# Refining a nanobody against a NUDIX hydrolase

The target is a NUDIX hydrolase from the Terrabacteria group.

Target sequence: MGTKLQTEESVMAIVIYHHEILYIKELIYGMPKFSLPKGHIEDGETKIECAIRECYEETGIILEPSSYVKSLDSYTIKFTNNKLEEVEKKVYPLLFKIMKKEVPKIKEPRILETNFISIEEFVNQCSYDNVKNIILSLMNDI

Starting nanobody (numbered sequentially, like the target): QVQLVETGGGLVQPGGSLRLSCTASGFTVSRYHMTWYRQAPGKQRELVAVINRGGTRTNYTDSVRGRFTISRDNTKNMVYLQMNSLKPEDTAVYYCNVLGRTSWGQGTQVTVSS

Folding the sequences together gives this model.
Amino acid sequence: MGTKLQTEESVMAIVIYHHEILYIKELIYGMPKFSLPKGHIEDGETKIECAIRECYEETGIILEPSSYVKSLDSYTIKFTNNKLEEVEKKVYPLLFKIMKKEVPKIKEPRILETNFISIEEFVNQCSYDNVKNIILSLMNDI
Amino acid sequence: QVQLVETGGGLVQPGGSLRLSCTASGFTVSRYHMTWYRQAPGKQRELVAVINRGGTRTNYTDSVRGRFTISRDNTKNMVYLQMNSLKPEDTAVYYCNVLGRTSWGQGTQVTVSS
Repeated sequence: MGTKLQTEESVMAIVIYHHEILYIKELIYGMPKFSLPKGHIEDGETKIECAIRECYEETGIILEPSSYVKSLDSYTIKFTNNKLEEVEKKVYPLLFKIMKKEVPKIKEPRILETNFISIEEFVNQCSYDNVKNIILSLMNDI
Repeated sequence: QVQLVETGGGLVQPGGSLRLSCTASGFTVSRYHMTWYRQAPGKQRELVAVINRGGTRTNYTDSVRGRFTISRDNTKNMVYLQMNSLKPEDTAVYYCNVLGRTSWGQGTQVTVSS
């Protein structure tokens, strides 16, 4: 009860250009998943630094720190890893608004596709309900 | 303490070349994607170039593409910017940094004038 063997923290980059959002399509255990750039916070890295790094690594888009708008509510994913340890992963969504759109480029073999798409189409295609709900909440506030 | 020191700036004529160096201390540069930025008087600091951790991929702002080359030597904990075919509009203080980091060193002045 209450014993955590492993906790993980990740940042998710929500990158908006006008009415479009930057997405990735990636292979997860052979299954294509449609979502947003995301990855683990490294030692000594702020959440903004993490978001900028992950966005660059996964999509080639270079975010300026000044394009950061705000953090959205974090969420938690729980799963059992292959060592039968319980893992709790906390995800911090960070919103960025950019004024110029560069063409994203695939930089990793596990990334099948990355581009900008309308926010409405993203919500229709997103593979994860928690991500979808975050974007829906954002749409209601703008 | 994380420290980045830029050197190699100076006064050059249009068409000339300079090589900037960035010496990192207090951390291992090989873990990071590295950048060069510049700031001209009265202007906002702007991105010039990016090089990934392994040195296999680079990015440049349009105004310097084909003239500037970012490189790194992870064994010496250093990053470089080779600047060729310099123009008066390249005049600025140049800064190196870790991608996404908002703390800056003193930079090195590059002045291109006839």

All structures and binding effects described here were computed, and none is an experimental result.

## CDR2 around the target's Tyr56

Round 1 made two changes in the binder's CDR2, Asn52Asp/Arg53Lys. Asn52 only grazed the target's Tyr56. The binder's Arg53 formed salt bridges with the target's Glu42 and Glu57, but also lay near a like charge, the target's own Arg53.

The pair ranked higher than the starting design and became the incumbent. Asp52 packed against Tyr56, hydrogen-bonded to it and formed a salt bridge with the target's Lys107, while Lys53 reproduced the arginine's contacts. The new contacts point to the aspartate, but neither change was tested alone, so the credit cannot be assigned.

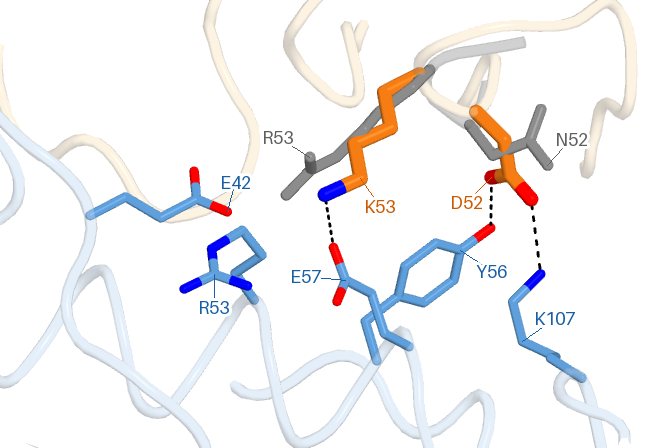
Asn52Asp/Arg53Lys is shown with the old side chains in gray, the new ones in orange and the target's Glu42, Arg53, Tyr56, Glu57 and Lys107 in blue. Here and below, any dashes link polar atoms that lie close in one sampled model; the description keeps to bonds found in a majority of the models.

Round 2 tried Asn59Trp in CDR2, where the incumbent's asparagine made only glancing contact with the target's Tyr56 and Lys105. Predicted affinity was about the same, and Asn59 stayed. The tryptophan packed on the target's Ile62 and hydrogen-bonded to its Glu102, and the binder's Arg101 settled against the target's Glu49. There was apparently room for a large ring, but the added contacts brought no net gain.

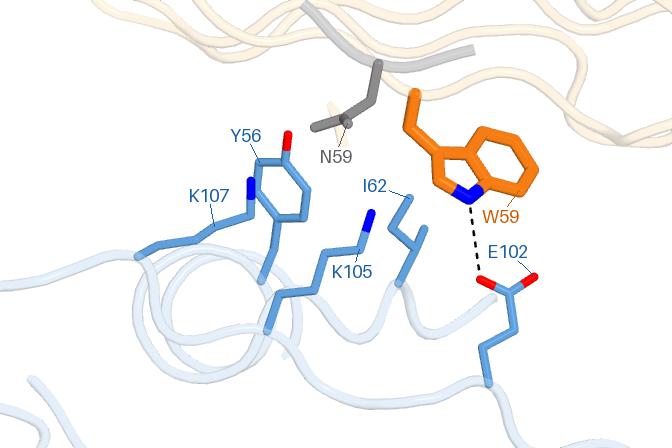
Asn59Trp is shown with the target's Tyr56, Ile62, Glu102, Lys105 and Lys107.

## CDR1 and CDR3 along the target's helix

Round 3 introduced His33Ser in CDR1. The histidine lay against the target's helical residues Arg53, Tyr56 and Glu57, with a hydrogen bond to Glu57. The variant was predicted to bind worse. Serine reached only Tyr56, and new hydrogen bonds from the binder's Thr102 to the target's Glu49 did not compensate. Serine is probably too short to replace a ring that both covers the helix and supplies a polar partner.

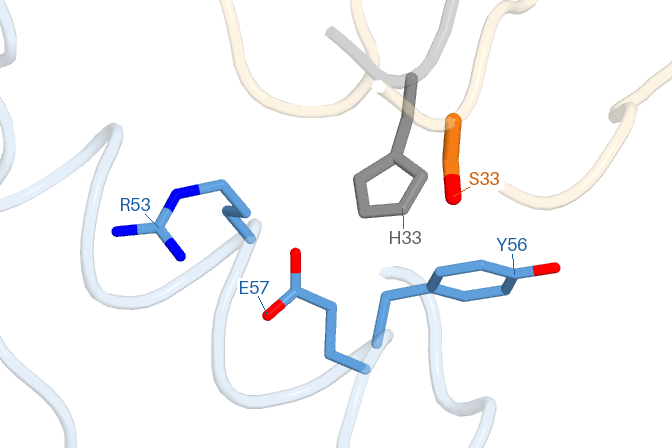
His33Ser is shown with the target's Arg53, Tyr56 and Glu57.

In round 4, the change was Gly100His in CDR3, where the glycine sat at the fringe of the target's Glu49, Ile52 and Pro65. It ranked lower. The histidine packed on the target's Glu45, Glu49, Ile52 and Arg53, and the binder's Thr102 again hydrogen-bonded to Glu49. However, the binder's framework residue Tyr37 lost its hold on the target's Glu64, and its Val50 came away from Tyr56. Fitting a ring here seems to have shifted the nanobody at the expense of existing contacts.

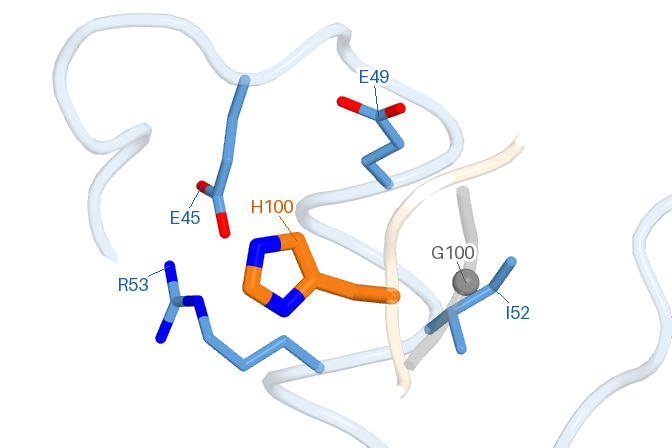
Gly100His is shown with the target's Glu45, Glu49, Ile52 and Arg53.

## From the Lys107 loop to the helix

Round 5 reversed a charge in CDR2 with Arg57Glu. The binder's arginine stood close to the target's Lys107, which is also positive. Predicted binding hardly moved, and the arginine was retained. Glu57 did form a salt bridge with the lysine, but such a pair may be worth little when both partners are flexible and must give up contact with water.

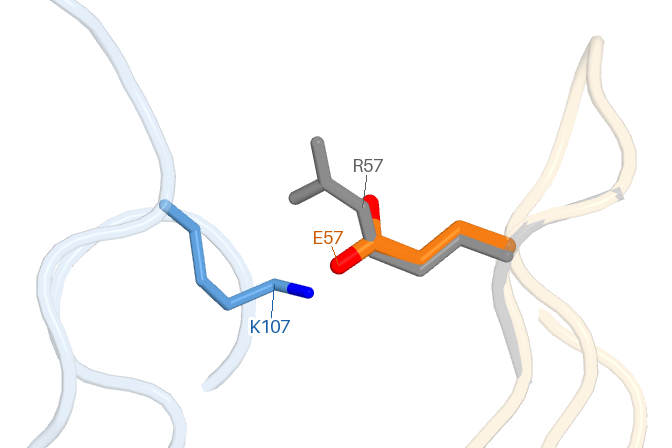
Arg57Glu is shown with the target's Lys107.

Round 6 combined Asp52Phe/Gly100Ser. The binder's Asp52 had engaged the target's Tyr56 and Lys107, while Gly100 skimmed Glu49, Ile52 and Pro65. This variant ranked far lower, and it could not be placed on the target with confidence. Phenylalanine cannot supply the aspartate's hydrogen bond or charge, and serine may constrain CDR3, so either change or both could have been responsible.

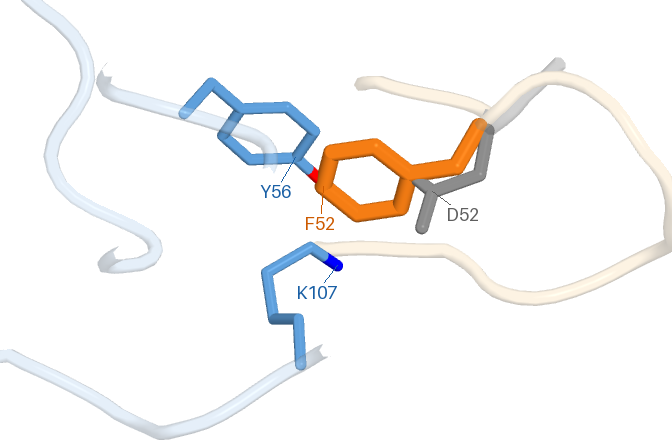
Asp52Phe, laid onto the earlier design's pose, is shown with the target's Tyr56 and Lys107.

Round 7 replaced the binder's arginine beside the target's Lys107 with a neutral side chain, Arg57Gln. The variant ranked level with the incumbent and was not adopted. Glutamine hydrogen-bonded to the lysine. Together with round 5, this suggested that removing the like charge was not enough on its own.

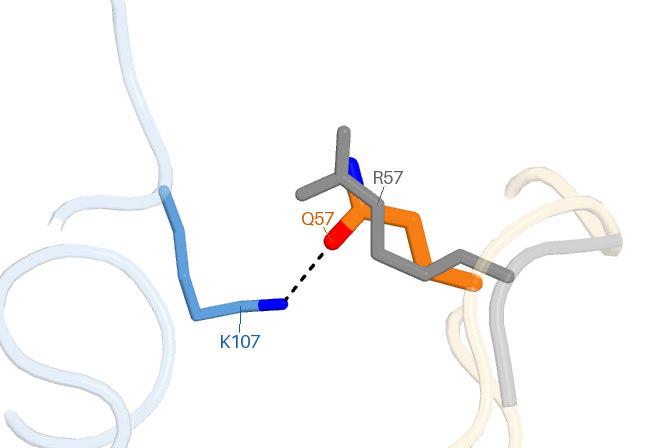
Arg57Gln is shown with the target's Lys107.

Round 8 tested His33Arg, at the CDR1 histidine that covered the target's Arg53, Tyr56 and Glu57. The change was predicted to diminish binding sharply, and no reliable pose emerged. Arginine could in principle pair with Glu57, but it may be too long for the space, and it would bring positive charge near the target's Arg53.

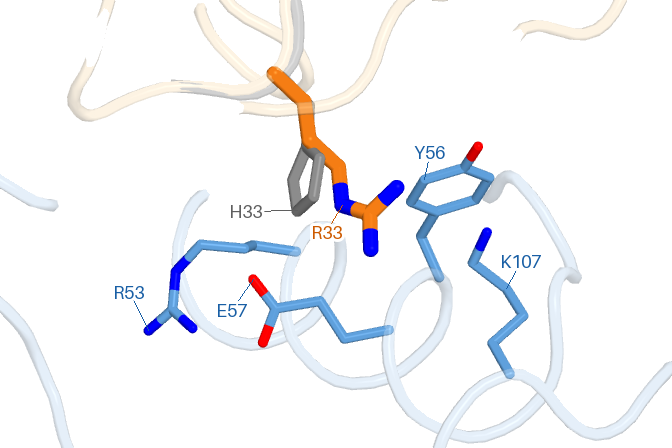
His33Arg, laid onto the earlier design's pose, is shown with the target's Arg53, Tyr56, Glu57 and Lys107.

Round 9 made the single change Asp52Met, removing the binder's carboxylate that contacted the target's Tyr56 and Lys107. Predicted affinity was far lower, and the binding arrangement was uncertain. Replacing Asp52 was therefore enough by itself to unsettle the model, plausibly because a longer, nonpolar side chain is a poor match for a hydroxyl and a charged amine.

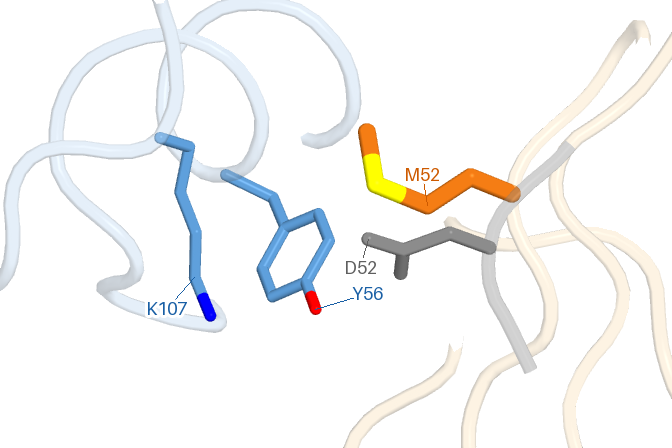
Asp52Met is shown with the target's Tyr56 and Lys107.

## CDR3 beside Glu49 and Pro65

Round 10 brought Thr102Ile to CDR3, where the threonine rested on the target's Pro65. The change was expected to hurt binding. Isoleucine still packed on the proline, but the binder's Tyr37 no longer packed on the target's Glu64. The extra bulk may have disturbed that neighboring contact, and the loss of a hydroxyl may also have mattered.

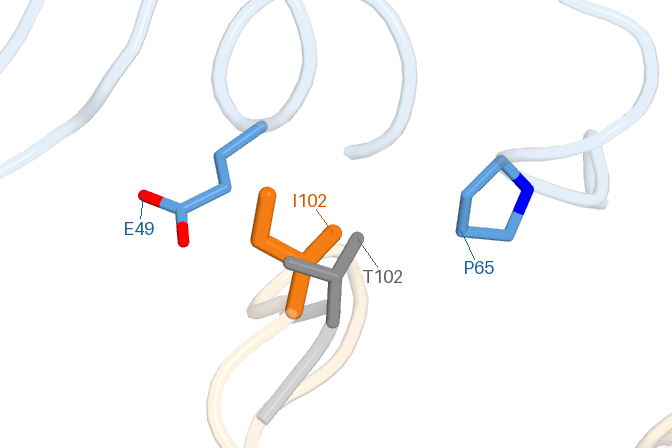
Thr102Ile is shown with the target's Glu49 and Pro65.

Round 11 paired Asp52Ser/Gly100Thr, again altering the binder's link to the target's Tyr56 and Lys107 along with the glycine near Glu49, Ile52 and Pro65. The design ranked far below the incumbent and gave no trustworthy pose. Serine lacks the aspartate's charge and reach, and branched threonine restricts a backbone much more than glycine does. As in round 6, the two effects could not be separated.

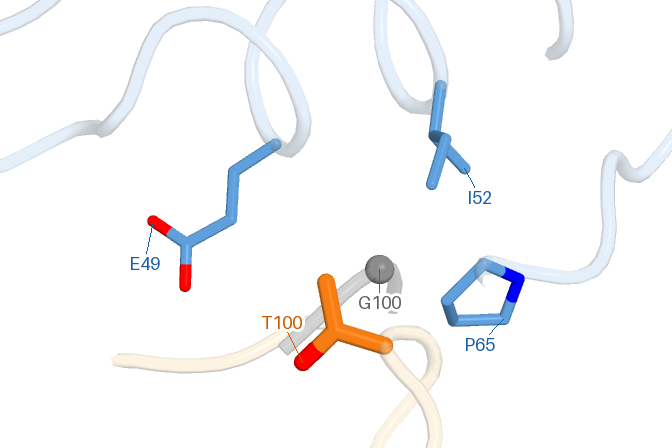
Gly100Thr is shown with the target's Glu49, Ile52 and Pro65.

Round 12 tried Arg101Phe in CDR3, where the arginine only brushed the target's Glu49. The variant was predicted to bind much worse. Phenylalanine packed on Glu49, and the contacts do not explain so large a drop. One possibility is that a positive charge is useful near this acidic residue even without close contact.

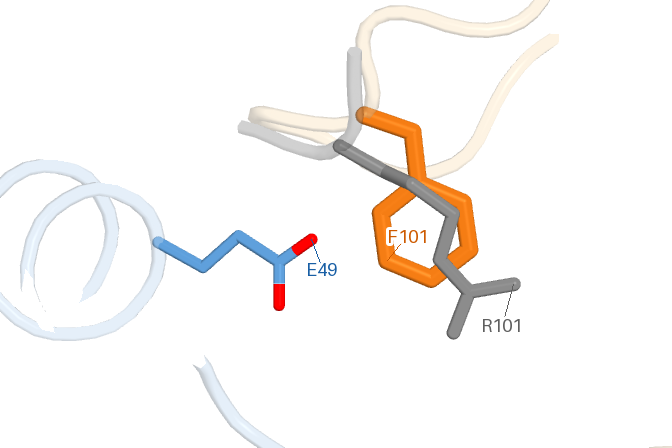
Arg101Phe is shown with the target's Glu49.

## The Tyr56 and Ile62 patch and its polar surroundings

Round 13 lengthened a CDR2 side chain with Val50Leu. In the incumbent, the valine packed on the target's Tyr56. The change was predicted to boost binding, and this design became the new incumbent. Leucine reached both Tyr56 and the target's Ile62, probably filling the hydrophobic patch more completely. The gain came even though the binder's Asp52 lost its salt bridge with the target's Lys107.

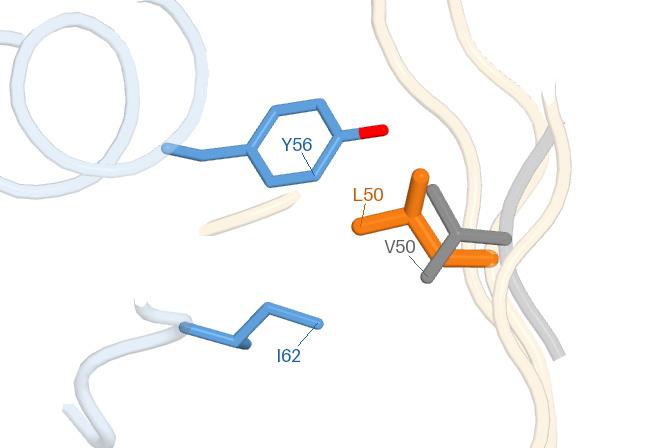
Val50Leu is shown with the target's Tyr56 and Ile62.

Round 14 tested Arg101His. In the Leu50 incumbent, this CDR3 arginine formed a salt bridge with the target's Glu49. Predicted affinity was lower. Histidine merely packed on Glu49. The binder's Asp52 regained its bridge to the target's Lys107, while its Lys53 lay near the like charge of the target's Arg53. Histidine is mostly uncharged at neutral pH, so this result and round 12 both suggested a preference for a positive side chain at position 101.

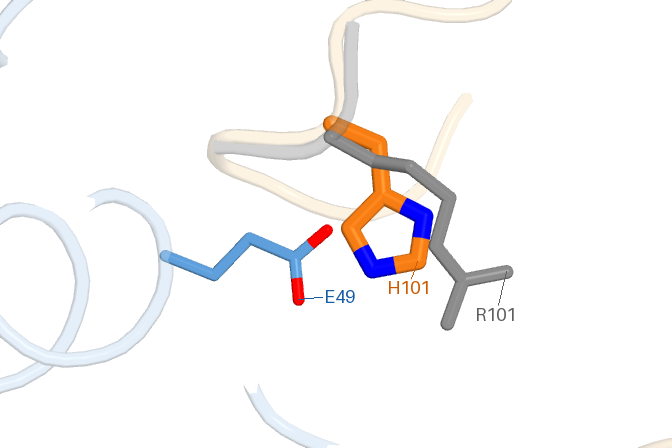
Arg101His is shown with the target's Glu49.

Round 15 introduced Arg57Asp, where the binder's arginine still faced the positive charge of the target's Lys107. The variant ranked higher and took over as incumbent. Asp57 formed a salt bridge with the lysine, although the binder's Arg101 lost its own with the target's Glu49.

Glutamate had made the same bridge in round 5 with no predicted benefit, so charge alone does not account for the result. The shorter aspartate may hold its carboxylate in a better position. The background also differed: Leu50 was now present, and Asp52 no longer paired with Lys107, which may have made a new partner more valuable.

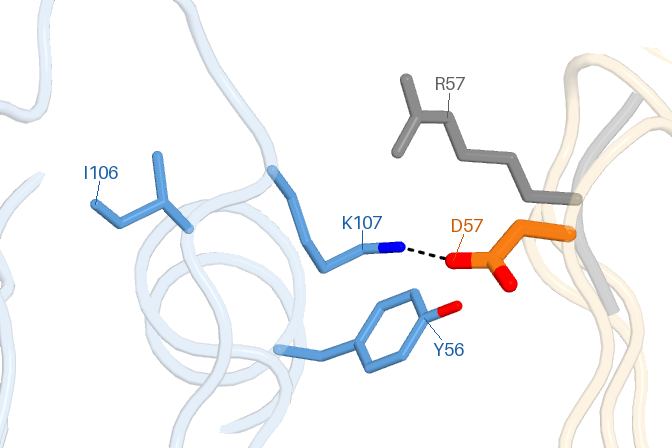
Arg57Asp is shown with the target's Tyr56, Ile106 and Lys107.

Round 16 extended an acidic side chain by one carbon with Asp52Glu. By this stage, the binder's aspartate simply packed on the target's Tyr56. The variant was predicted to bind worse.

Glu52 kept that packing, hydrogen-bonded to Tyr56 and bridged to Lys107. The binder's His33 and Arg101 also regained contacts with the target's Arg53 and Glu49, respectively. Against this, the binder's Asp57 lost its bridge to Lys107, its Asn59 left the target's Ile62, and its Lys53 came near the target's Arg53. The longer acid appears to have competed with Asp57 for the same lysine.

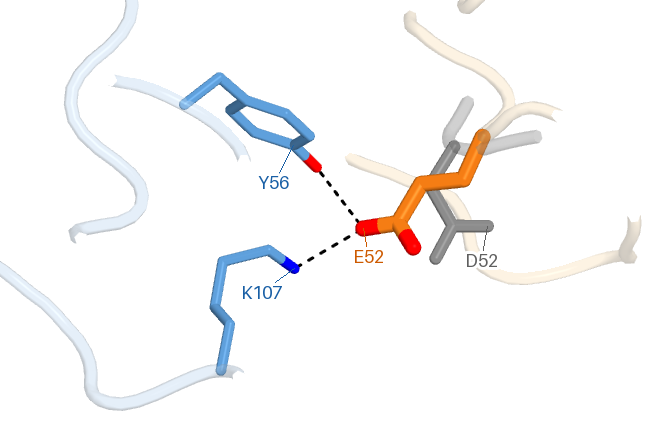
Asp52Glu is shown with the target's Tyr56 and Lys107.

Round 17 made the change Gly100Tyr, at the CDR3 glycine that lightly touched the target's Glu49, Ile52 and Pro65. It ranked far lower. Tyrosine packed on the target's Glu45, Glu49, Ile52 and Arg53, and the binder's Asp52 bridged to Lys107 again, but its Leu99 lost contact with Ile52. As with histidine, the ring seemed to make its contacts by displacing established ones.

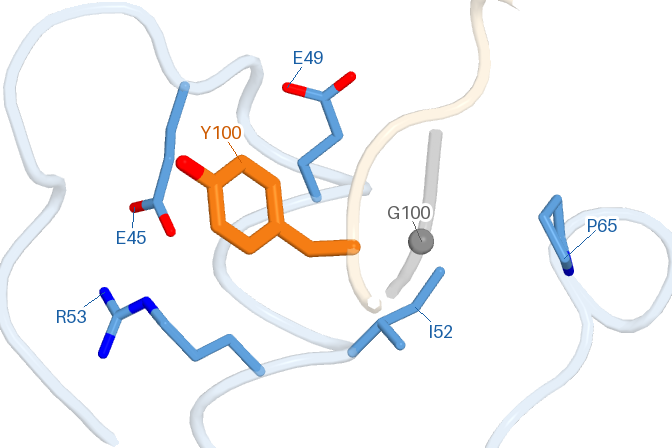
Gly100Tyr is shown with the target's Glu45, Glu49, Ile52, Arg53 and Pro65.

## What this target wants from a binder

The best design was the incumbent from round 15, carrying Val50Leu/Asn52Asp/Arg53Lys/Arg57Asp, all in CDR2. It ranked far higher than the starting nanobody, and its interface was modelled with confidence.

Final sequence: QVQLVETGGGLVQPGGSLRLSCTASGFTVSRYHMTWYRQAPGKQRELVALIDKGGTDTNYTDSVRGRFTISRDNTKNMVYLQMNSLKPEDTAVYYCNVLGRTSWGQGTQVTVSS

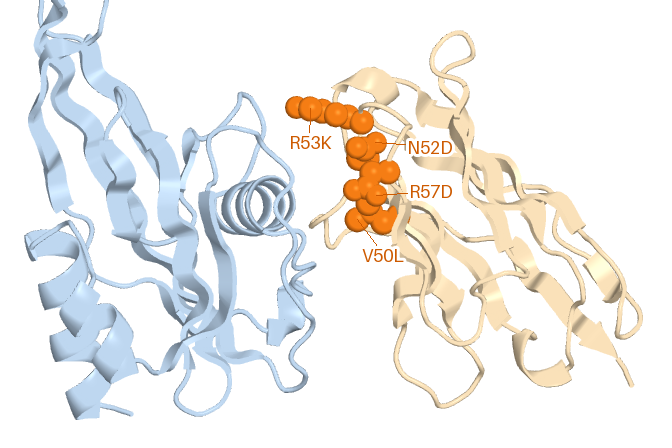
The final complex is shown with the target in pale blue, the binder in pale orange and the side chains that differ from the start as orange spheres.

The predictions favored close hydrophobic packing on the target's Ile52, Tyr56 and Ile62. At binder position 50, leucine was preferred to valine and spanned Tyr56 and Ile62. The binder's Leu99 covered Ile52 and Tyr56, its Leu47 lay on Ile62, and its Tyr37 hydrogen-bonded to the target's Glu64, although these three positions were never varied.

Around that patch, the predictions favored polar side chains of the right length. In the binder, these were His33 and Lys53 facing the target's Glu57, Asp52 against Tyr56, and Asp57 paired with Lys107. In CDR3, they favored glycine at 100, arginine at 101 near the target's Glu49, and threonine at 102 on Pro65.

They argued against rings at binder positions 100 and 101, serine or arginine at 33, a longer or nonpolar side chain at 52, and isoleucine at 102. Extra contacts alone did not raise predicted affinity, and several changes that added them cost others elsewhere in the interface.